# Side-chain replacements in a minibinder against an N-acetyltransferase domain-containing protein

The target was an N-acetyltransferase domain-containing protein.

Target sequence: MIREIKIEDAAPFLQLSKQLDEETKFMLYEPGERKFTAEQQEQMIHRFIENEYATIFVAVEEESIVGFILVNGNHIQRKRHVASIVIGILQEYSGRGIGTRLFKEAEKWARLHDVWRLELTVMAHNTRAQALYKKVGFEKEGVKRAALIIGGENIDEYEMAKLLN

Starting binder sequence: GEAERLLQQIQAAQKHMAEQQEQIAEAERKLDAKYWRYKASGGKNADAVANAETLLYLAIDIYRYYEGKLGILIQKREEALNQ

Backbone model:
């Protein structure tokens, strides 16, 4: 099921973030050393949702949050039609159409809020994410060469966008 | 008054931005570590790198949200002070 995030989702969303990060699988840190809590996640969710041009949809399977899509609008009047997208789905739940469903809900929300340009950035080596974005209708608009340095290496980023309508 | 209430909101947004900068820095360190393992393994653990990338972009987008709110609040306070 896909729905907008609620304040009560702070703990499940924190758990999703930890699973995406795989911190509990590596046991490299004490659980308390991460310094963020359900309360801090609640503050993030609350203040983010207070912006009427932004929302988060969550994918729920068997009472767990297994994916999300963030739609973050623009405060600049000339860019009010633009929103950025961040999407994350647990690997176990990939390939089940969840990404497509999350994008479908995000696009419905965007249209209701007069947003018709969705944009995102993706690292060049992230071919799985790029495949999803192309599948749902995003097009590559450019390459930011050496946009990040990771592990001493220059990483290119792709700028992708979808125009609704 | 309104200008003082807006100042308090500005200070809260600045605190949230500073906290979010720490979250960005931690996400960057984790991405760096996972990317290094991905390279060292000849491409294994691609999903771990992809997840770290997602969390970094999420942290940056949250920072951008507060940055936008701060700009609006500053402008509103300047307007209140000039009445």
């Amino acid at each position: 099921m896909i729905r907008e995030i609620k304040i009560e989702d702070a703990a499940p969303f924190l758990q999703l973030s930890k699973q995406l990060d795989e911190e509990t699988k590596f046991m490299l840190y004490e659980p308390g050393e991460r310094k963020f809590t359900a309360e801090q996640q609640e503050q993030m969710i609350h203040r983010f949702i207070e912006n009427e041009y932004a929302t988060i949809f969550v994918a729920v399977e068997e009472e767990s949050i297994v994916g999300f899509i963030l739609v973050n609008g623009n405060h600049i009047q000339r860019k009010r039609h633009v929103a950025s997208i961040v999407i994350g789905i647990l690997q176990e739940y990939s390939g089940r159409g969840i990404g497509t469903r999350l994008f479908k809900e995000a696009e419905k929300w965007a249209r209701l809020h007069d947003v018709w340009r969705l944009e995102l950035t993706v690292m060049a080596h992230n071919t799985r994410a790029q495949a999803l974005y192309k599948k749902v209708g995003f097009e590559k608009e450019g390459v930011k060469r050496a946009a990040l340095i990771i592990g001493g290496e220059n990483i290119d980023e792709y700028e992708m966008a979808k125009l609704l309508n | 008054g309104e200008a003082e209430r807006l100042l308090q909101q500005i200070q809260a947004a600045q605190k949230h931005m500073a906290e979010q900068q720490e979250q960005i820095a931690e996400a960057e360190r984790k991405l760096d570590a996972k990317y290094w393992r991905y390279k060292a393994s000849g491409g294994k653990n691609a999903d771990a790198v992809a997840n770290a990338e997602t969390l970094l972009y999420l942290a940056i987008d949250i920072y951008r949200y507060y940055e936008g709110k701060l700009g609006i609040l500053i402008q509103k306070r300047e307007e209140a002070l000039n009445q």

All structures and effects on binding described here were predicted by computer, not measured in a laboratory.

## Trial 1: leucine 55 to valine and tyrosine 57 to phenylalanine

Predicted affinity was lower than for the starting design. On the binder's second helix, Leu55 had rested against target Ser17, Leu20 and Asp21, while Tyr57 hydrogen-bonded to target Glu157. Valine's shorter reach or phenylalanine's missing hydroxyl could have been responsible, but the variant could not be placed reliably on the target.

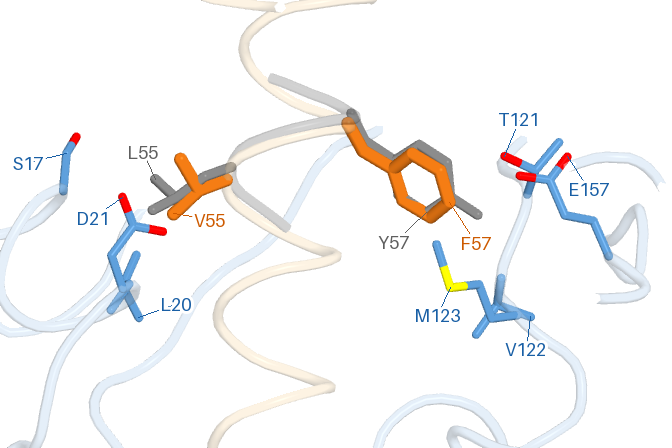
Tyrosine 57 to phenylalanine and leucine 55 to valine, with old side chains gray, new ones orange, and target residues including Leu20 and Glu157 blue. Dashes in these pictures mark polar contacts in a single prediction; the description keeps to bonds found in a majority of the models.

## Trial 2: histidine 16 to glutamine and lysine 69 to glutamate

This pair ranked much higher and became the baseline. On the first helix, Gln16 preserved histidine's contacts with target Arg47. On the second, Lys69 had only grazed target His75, whereas Glu69 formed a salt bridge to target Arg47 and a hydrogen bond to target Asn51. Placing a negative charge beside the arginine plausibly helped, although neither replacement was tested alone.

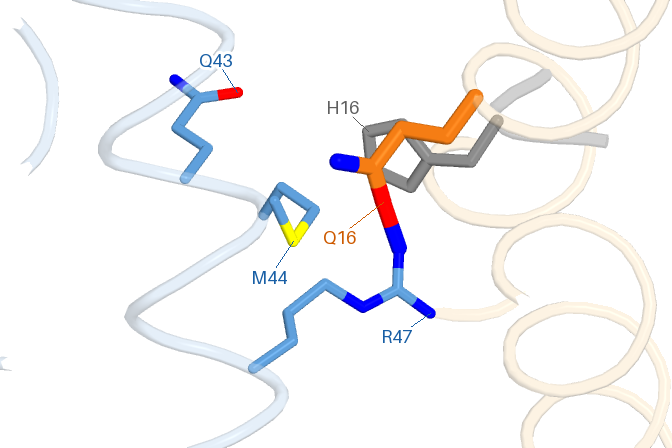
Histidine 16 to glutamine, beside target Gln43, Met44 and Arg47.

## Trial 3: aspartate 61 to threonine, arginine 64 to threonine and tyrosine 65 to isoleucine

Predicted affinity was essentially unchanged, and the baseline stayed. These second-helix positions gave up hydrogen bonds to target Arg47, Asn51, Asn72, Gly73 and Ser84, while retaining packing against target Phe48, Leu70 and Asn72. The polar network may have been worth little, since such bonds must first repay the cost of displacing water.

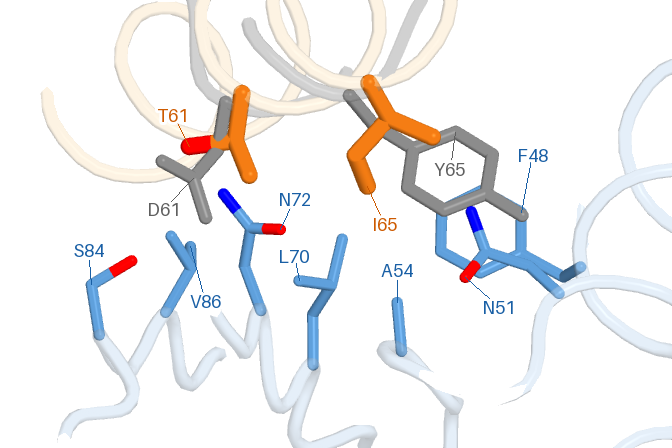
Tyrosine 65 to isoleucine and aspartate 61 to threonine, near target Phe48, Leu70 and Asn72.

## Trial 4: glutamate 26 to leucine, arginine 37 to asparagine and leucine 58 to isoleucine

These replacements were expected to reduce affinity greatly and were dropped. On the first helix, Leu26 removed a like-charge pairing with target Glu33, but Asn37 lost the salt bridge to target Glu23. On the second, Leu58 had touched target Phe13 and Phe68, whereas isoleucine, which branches nearer the backbone, reached only Phe68. Binder Lys34 also lost its salt bridge to target Asp21, so several losses may have combined.

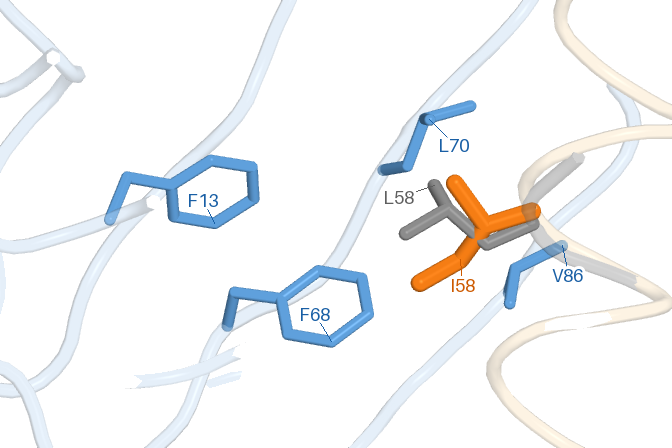
Leucine 58 to isoleucine, among target Phe13, Phe68, Leu70 and Val86.

## Trial 5: glutamate 53 to leucine and tyrosine 57 to proline

The variant ranked far below the baseline, and its position on the target was uncertain. Leucine could not supply the hydrogen bonds from binder Glu53 to target Asn126 and the Met123 backbone. Proline removed the ring at binder position 57 and, lacking a backbone amide hydrogen, may also have distorted the second helix.

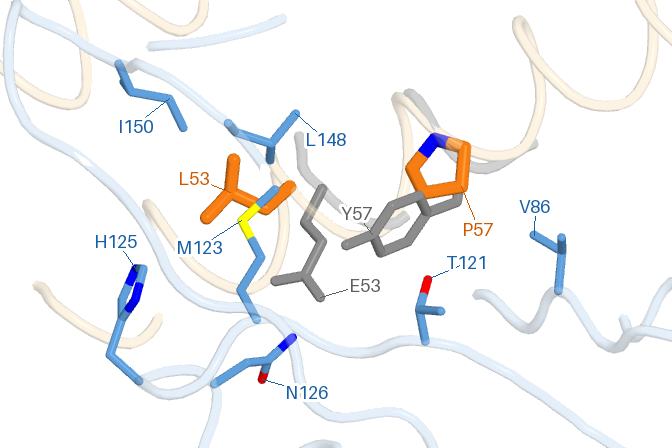
Glutamate 53 to leucine and tyrosine 57 to proline, near target Val86, Met123 and Asn126.

## Trial 6: tyrosine 65 to phenylalanine

Predicted affinity was higher, and the replacement joined the baseline. Removing the hydroxyl ended hydrogen bonds to target Asn51 and the Arg47 backbone, yet the ring remained against target Arg47, Phe48, Asn51 and Ala54. This suggested that the site valued the ring's packing more than the hydroxyl's bonds.

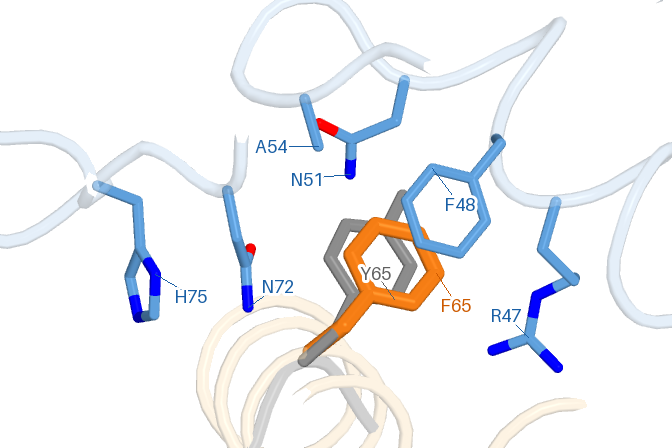
Tyrosine 65 to phenylalanine, beside target Arg47, Phe48, Asn51 and Ala54.

## Trial 7: asparagine 51 to tyrosine, tyrosine 57 to phenylalanine and glutamate 69 to isoleucine

This combination ranked much lower and was discarded; no dependable model of its complex emerged. Binder Asn51, on the second helix, had hydrogen-bonded to the backbone of target Leu20, where tyrosine may have been too bulky. The other replacements removed the groups that paired with target Glu157 and Arg47.

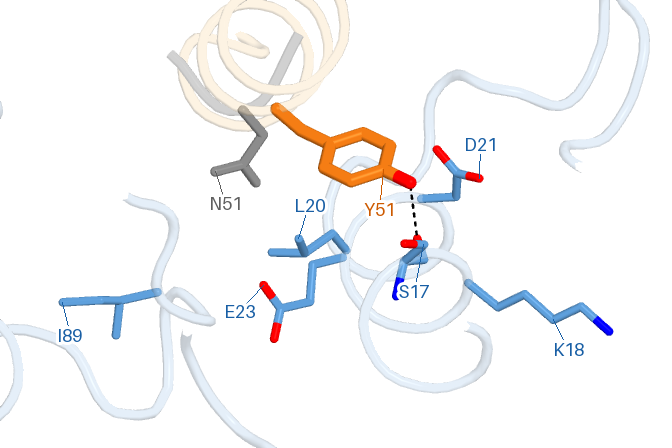
Asparagine 51 to tyrosine, near target Ser17, Leu20 and Asp21.

## Trial 8: alanine 13 to leucine, aspartate 61 to alanine and leucine 73 to tyrosine

Together these were expected to enhance affinity, and all three entered the baseline. Leu13, on the first helix, lay against target Arg47, which alanine had scarcely reached, and Tyr73 brushed it from the second helix. Binder Ala61 gave up side-chain hydrogen bonds to target Asn72 and Ser84 but still touched target Leu70. Either better packing around the arginine or removal of a charge beside nonpolar residues could have explained the gain.

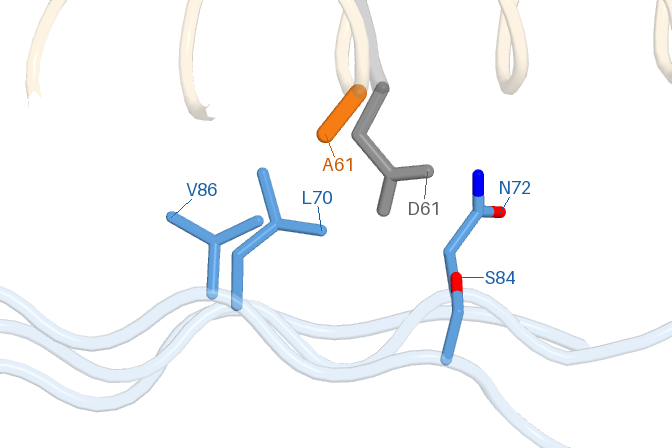
Aspartate 61 to alanine, facing target Leu70, Asn72, Ser84 and Val86.

## Trial 9: glutamine 16 to isoleucine and glutamate 69 to aspartate

The ranking hardly moved, and neither replacement was kept. Binder Ile16 lost the hydrogen bond to target Arg47, but Asp69 preserved glutamate's links to target Arg47 and Asn51. At position 69, charge appeared to matter more than length.

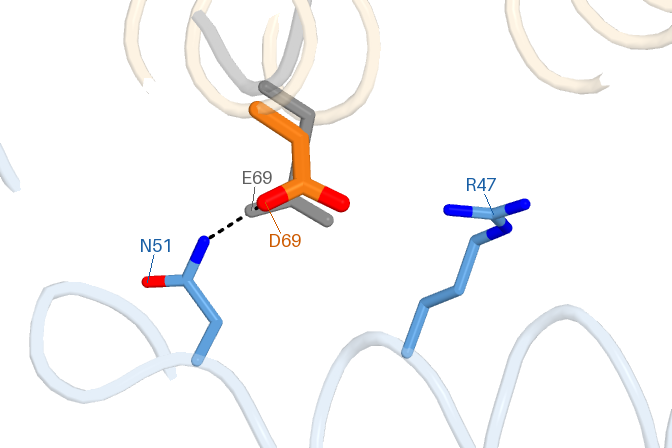
Glutamate 69 to aspartate, with target Arg47 and Asn51.

## Trial 10: phenylalanine 65 to isoleucine

With isoleucine, predicted affinity was lower, so Phe65 remained. The new side chain traded contact with target Arg47 and Asn51 for Leu70 and Asn72, and binder Ala61 lost its backbone hydrogen bond to target Asn72. A flat ring probably fitted this baseline better, although isoleucine had been tolerated in place of tyrosine amid the other changes of trial 3.

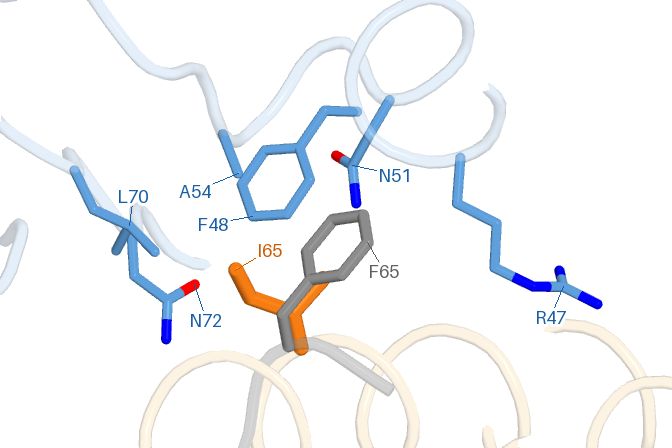
Phenylalanine 65 to isoleucine, among target Arg47, Phe48, Ala54 and Leu70.

## Trial 11: lysine 30 to arginine

Arginine ranked about level with the baseline and was not adopted. On the first helix, Lys30 had formed salt bridges to target Asp21 and Glu23, while Arg30 kept only the one to Asp21. Either positive side chain apparently suited this acidic patch.

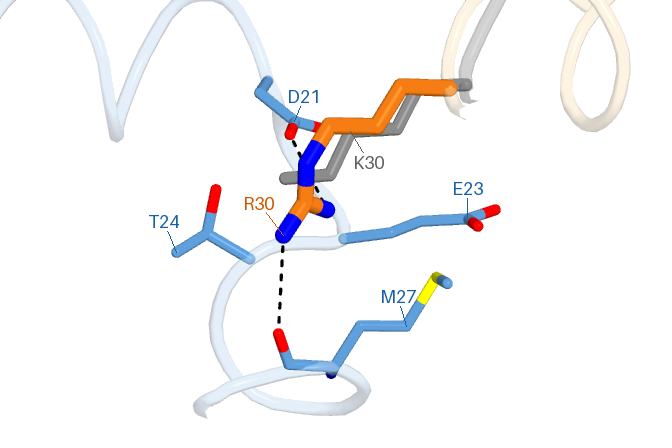
Lysine 30 to arginine, beside target Asp21 and Glu23.

## Trial 12: leucine 13 to glutamate and tyrosine 57 to valine

The pair was expected to reduce affinity and was set aside. Binder Glu13 gained a salt bridge to target Arg47, but binder Gln16 lost its hold on that residue. Tyr57 had spanned target Val86, Thr121, Val122 and Met123 and bonded to Glu157, whereas valine touched only Val86. The new charge pair seemingly could not offset these losses.

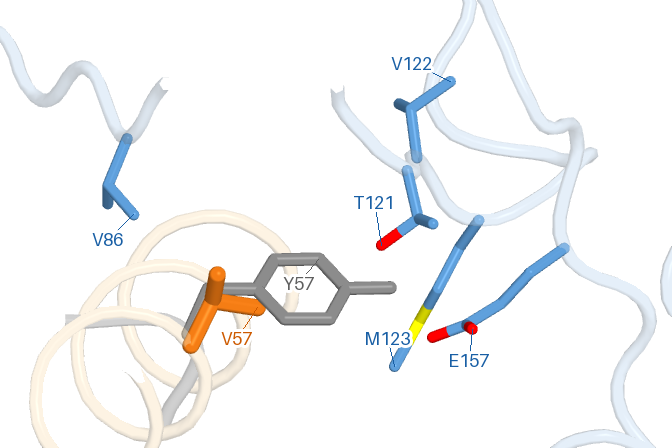
Tyrosine 57 to valine, with target Val86, Thr121, Met123 and Glu157.

## Trial 13: tyrosine 66 to aspartate and isoleucine 72 to glutamine

Predicted affinity was much lower, leaving the baseline in place. On the second helix, Tyr66 had leaned on target Arg47, and Ile72 on target Tyr53 and His75. Losing this nonpolar surface was a plausible cause, but the modelled complex was too uncertain to show the new contacts.

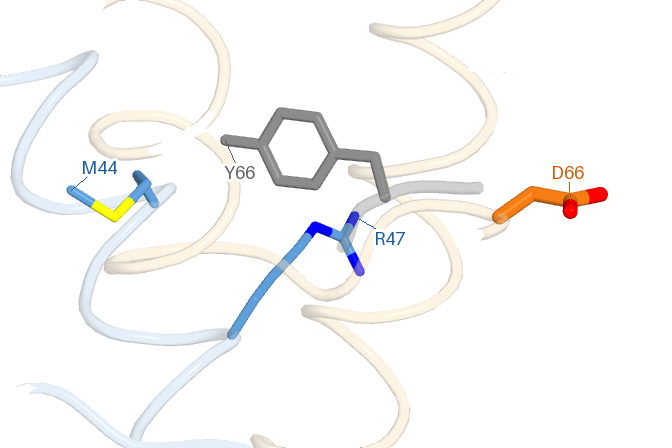
Tyrosine 66 to aspartate near target Met44 and Arg47, with the variant superimposed on the baseline's pose.

## Trial 14: aspartate 32 to glutamate and leucine 55 to methionine

No clear change in affinity was expected, and the baseline stood. On the first helix, Glu32 exchanged a hydrogen bond to the target Gly151 backbone for packing against target Ile150. Binder Met55 still met target Ser17 and Leu20, though not Asp21, suggesting that a flexible nonpolar chain could stand in for leucine.

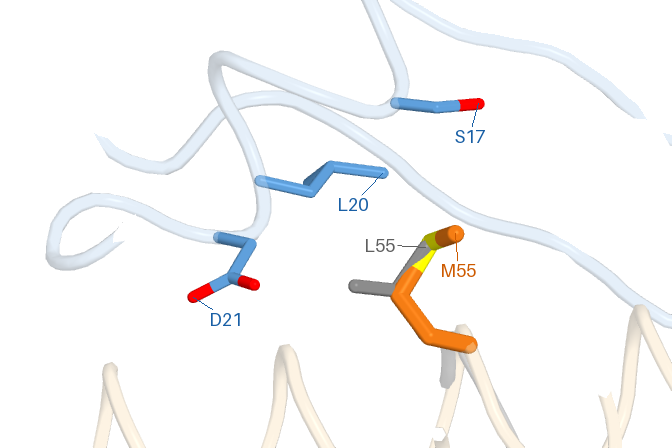
Leucine 55 to methionine, against target Ser17, Leu20 and Asp21.

## Trial 15: lysine 30 to arginine, phenylalanine 65 to glutamine and glutamate 69 to tyrosine

This variant ranked lower and was not retained. Binder Arg30 kept both salt bridges, but Gln65 touched only target Phe48, and Tyr69 lost the salt bridge to target Arg47. Because Arg30 alone had made little difference, the cost probably lay at position 65, position 69 or both.

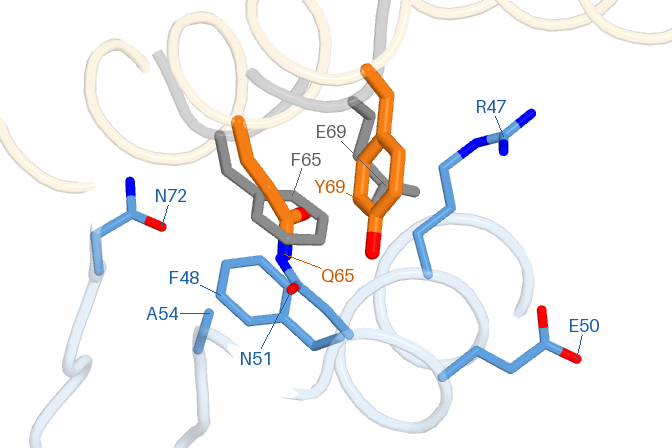
Phenylalanine 65 to glutamine and glutamate 69 to tyrosine, near target Arg47, Phe48 and Asn51.

## Trial 16: leucine 31 to valine, alanine 61 to phenylalanine and phenylalanine 65 to glutamate

Predicted affinity was far lower than the baseline's. Val31, on the first helix, still touched target Ile150, and binder Phe61 added contact with target Ser84 and Val86. Binder Glu65 hydrogen-bonded to target Asn51 and His75 but lost much of the ring's packing. The contacts alone did not explain so large a drop; crowding at position 61 or a charge beside target Phe48 may have contributed.

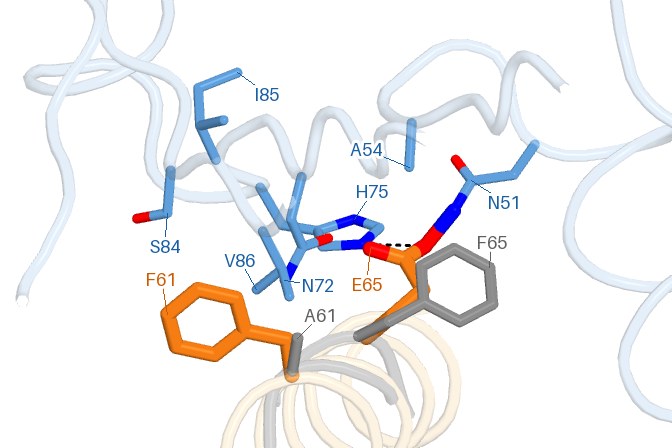
Phenylalanine 65 to glutamate and alanine 61 to phenylalanine, near target Asn51, His75 and Val86.

## Trial 17: lysine 34 to threonine, tyrosine 57 to isoleucine and phenylalanine 65 to serine

These replacements were expected to reduce affinity, and none was kept. On the first helix, Thr34 swapped a salt bridge to target Asp21 for a hydrogen bond to target Glu23. Binder Ile57 reached only target Val86, while Ser65 touched target Phe48 and bonded to target Asn51. The loss of the charge or of either ring could have mattered.

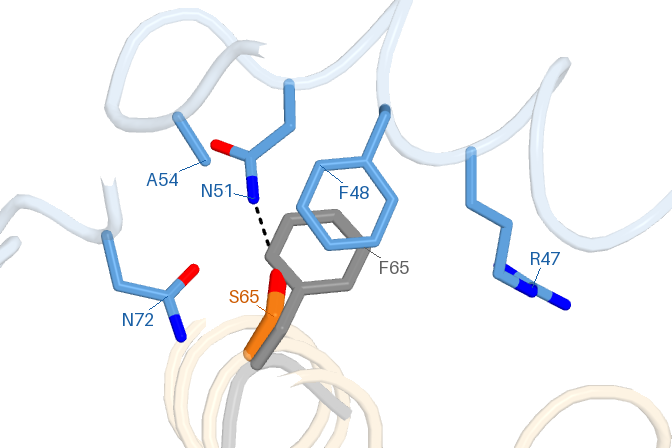
Phenylalanine 65 to serine, beside target Arg47, Phe48 and Asn51.

## Trial 18: leucine 31 to tyrosine and phenylalanine 65 to serine

Predicted affinity was about the same, so the baseline was retained. Binder Ser65 again covered less of the target than phenylalanine had. Binder Tyr31, however, kept contact with target Ile150, reached Met123 and hydrogen-bonded to His125. A gain there may have balanced a loss at position 65, though neither replacement was isolated.

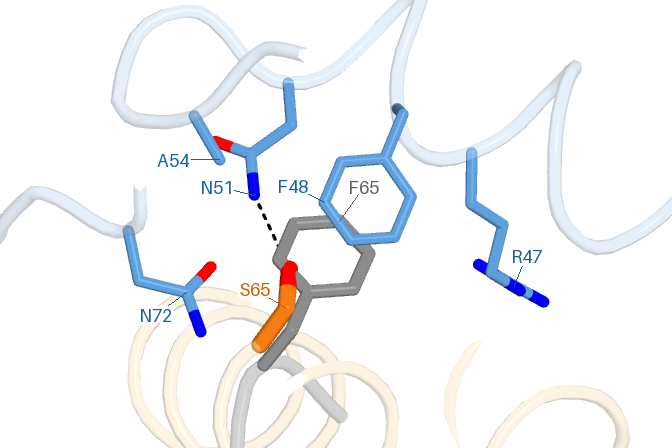
Phenylalanine 65 to serine, with target Phe48, Asn51 and Ala54.

## The final design and what the target favored

The best design came from trial 8 and ranked much higher than the start. It carried alanine 13 to leucine, histidine 16 to glutamine, aspartate 61 to alanine, tyrosine 65 to phenylalanine, lysine 69 to glutamate and leucine 73 to tyrosine, and its interface was predicted with confidence.

Final binder sequence: GEAERLLQQIQALQKQMAEQQEQIAEAERKLDAKYWRYKASGGKNADAVANAETLLYLAIAIYRFYEGELGIYIQKREEALNQ

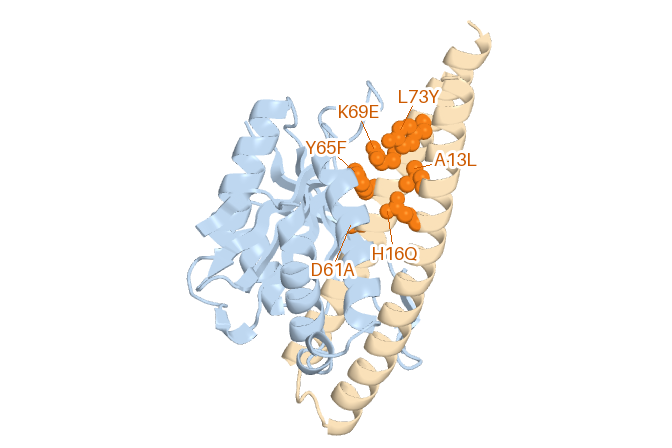
The final complex, with the target pale blue, the binder pale orange, and side chains that differ from the start as orange spheres.

The predictions favored a binder whose second helix carried most of the interface. Around target Arg47, they favored an acid at binder position 69, with packing from Leu13 and Tyr66. The clearest single preference was at position 65, where phenylalanine outranked both tyrosine and isoleucine beside target Phe48. At binder position 61, a small uncharged side chain sufficed.

Elsewhere the evidence came mostly from combined replacements. The favored designs kept binder Tyr57 across the target's strands and bonded to its Glu157, Leu58 against target Phe13 and Phe68, and leucine or methionine at position 55. They also kept binder Asn51 and Glu53 as hydrogen-bond partners, and positive charges at positions 30 and 34 facing target Asp21. Every variant that replaced Tyr57 ranked lower. The predictions also disfavored combinations that put proline in the second helix, removed the acid at 69, stripped nonpolar surface from 66 and 72, or paired bulk at 61 with charge at 65.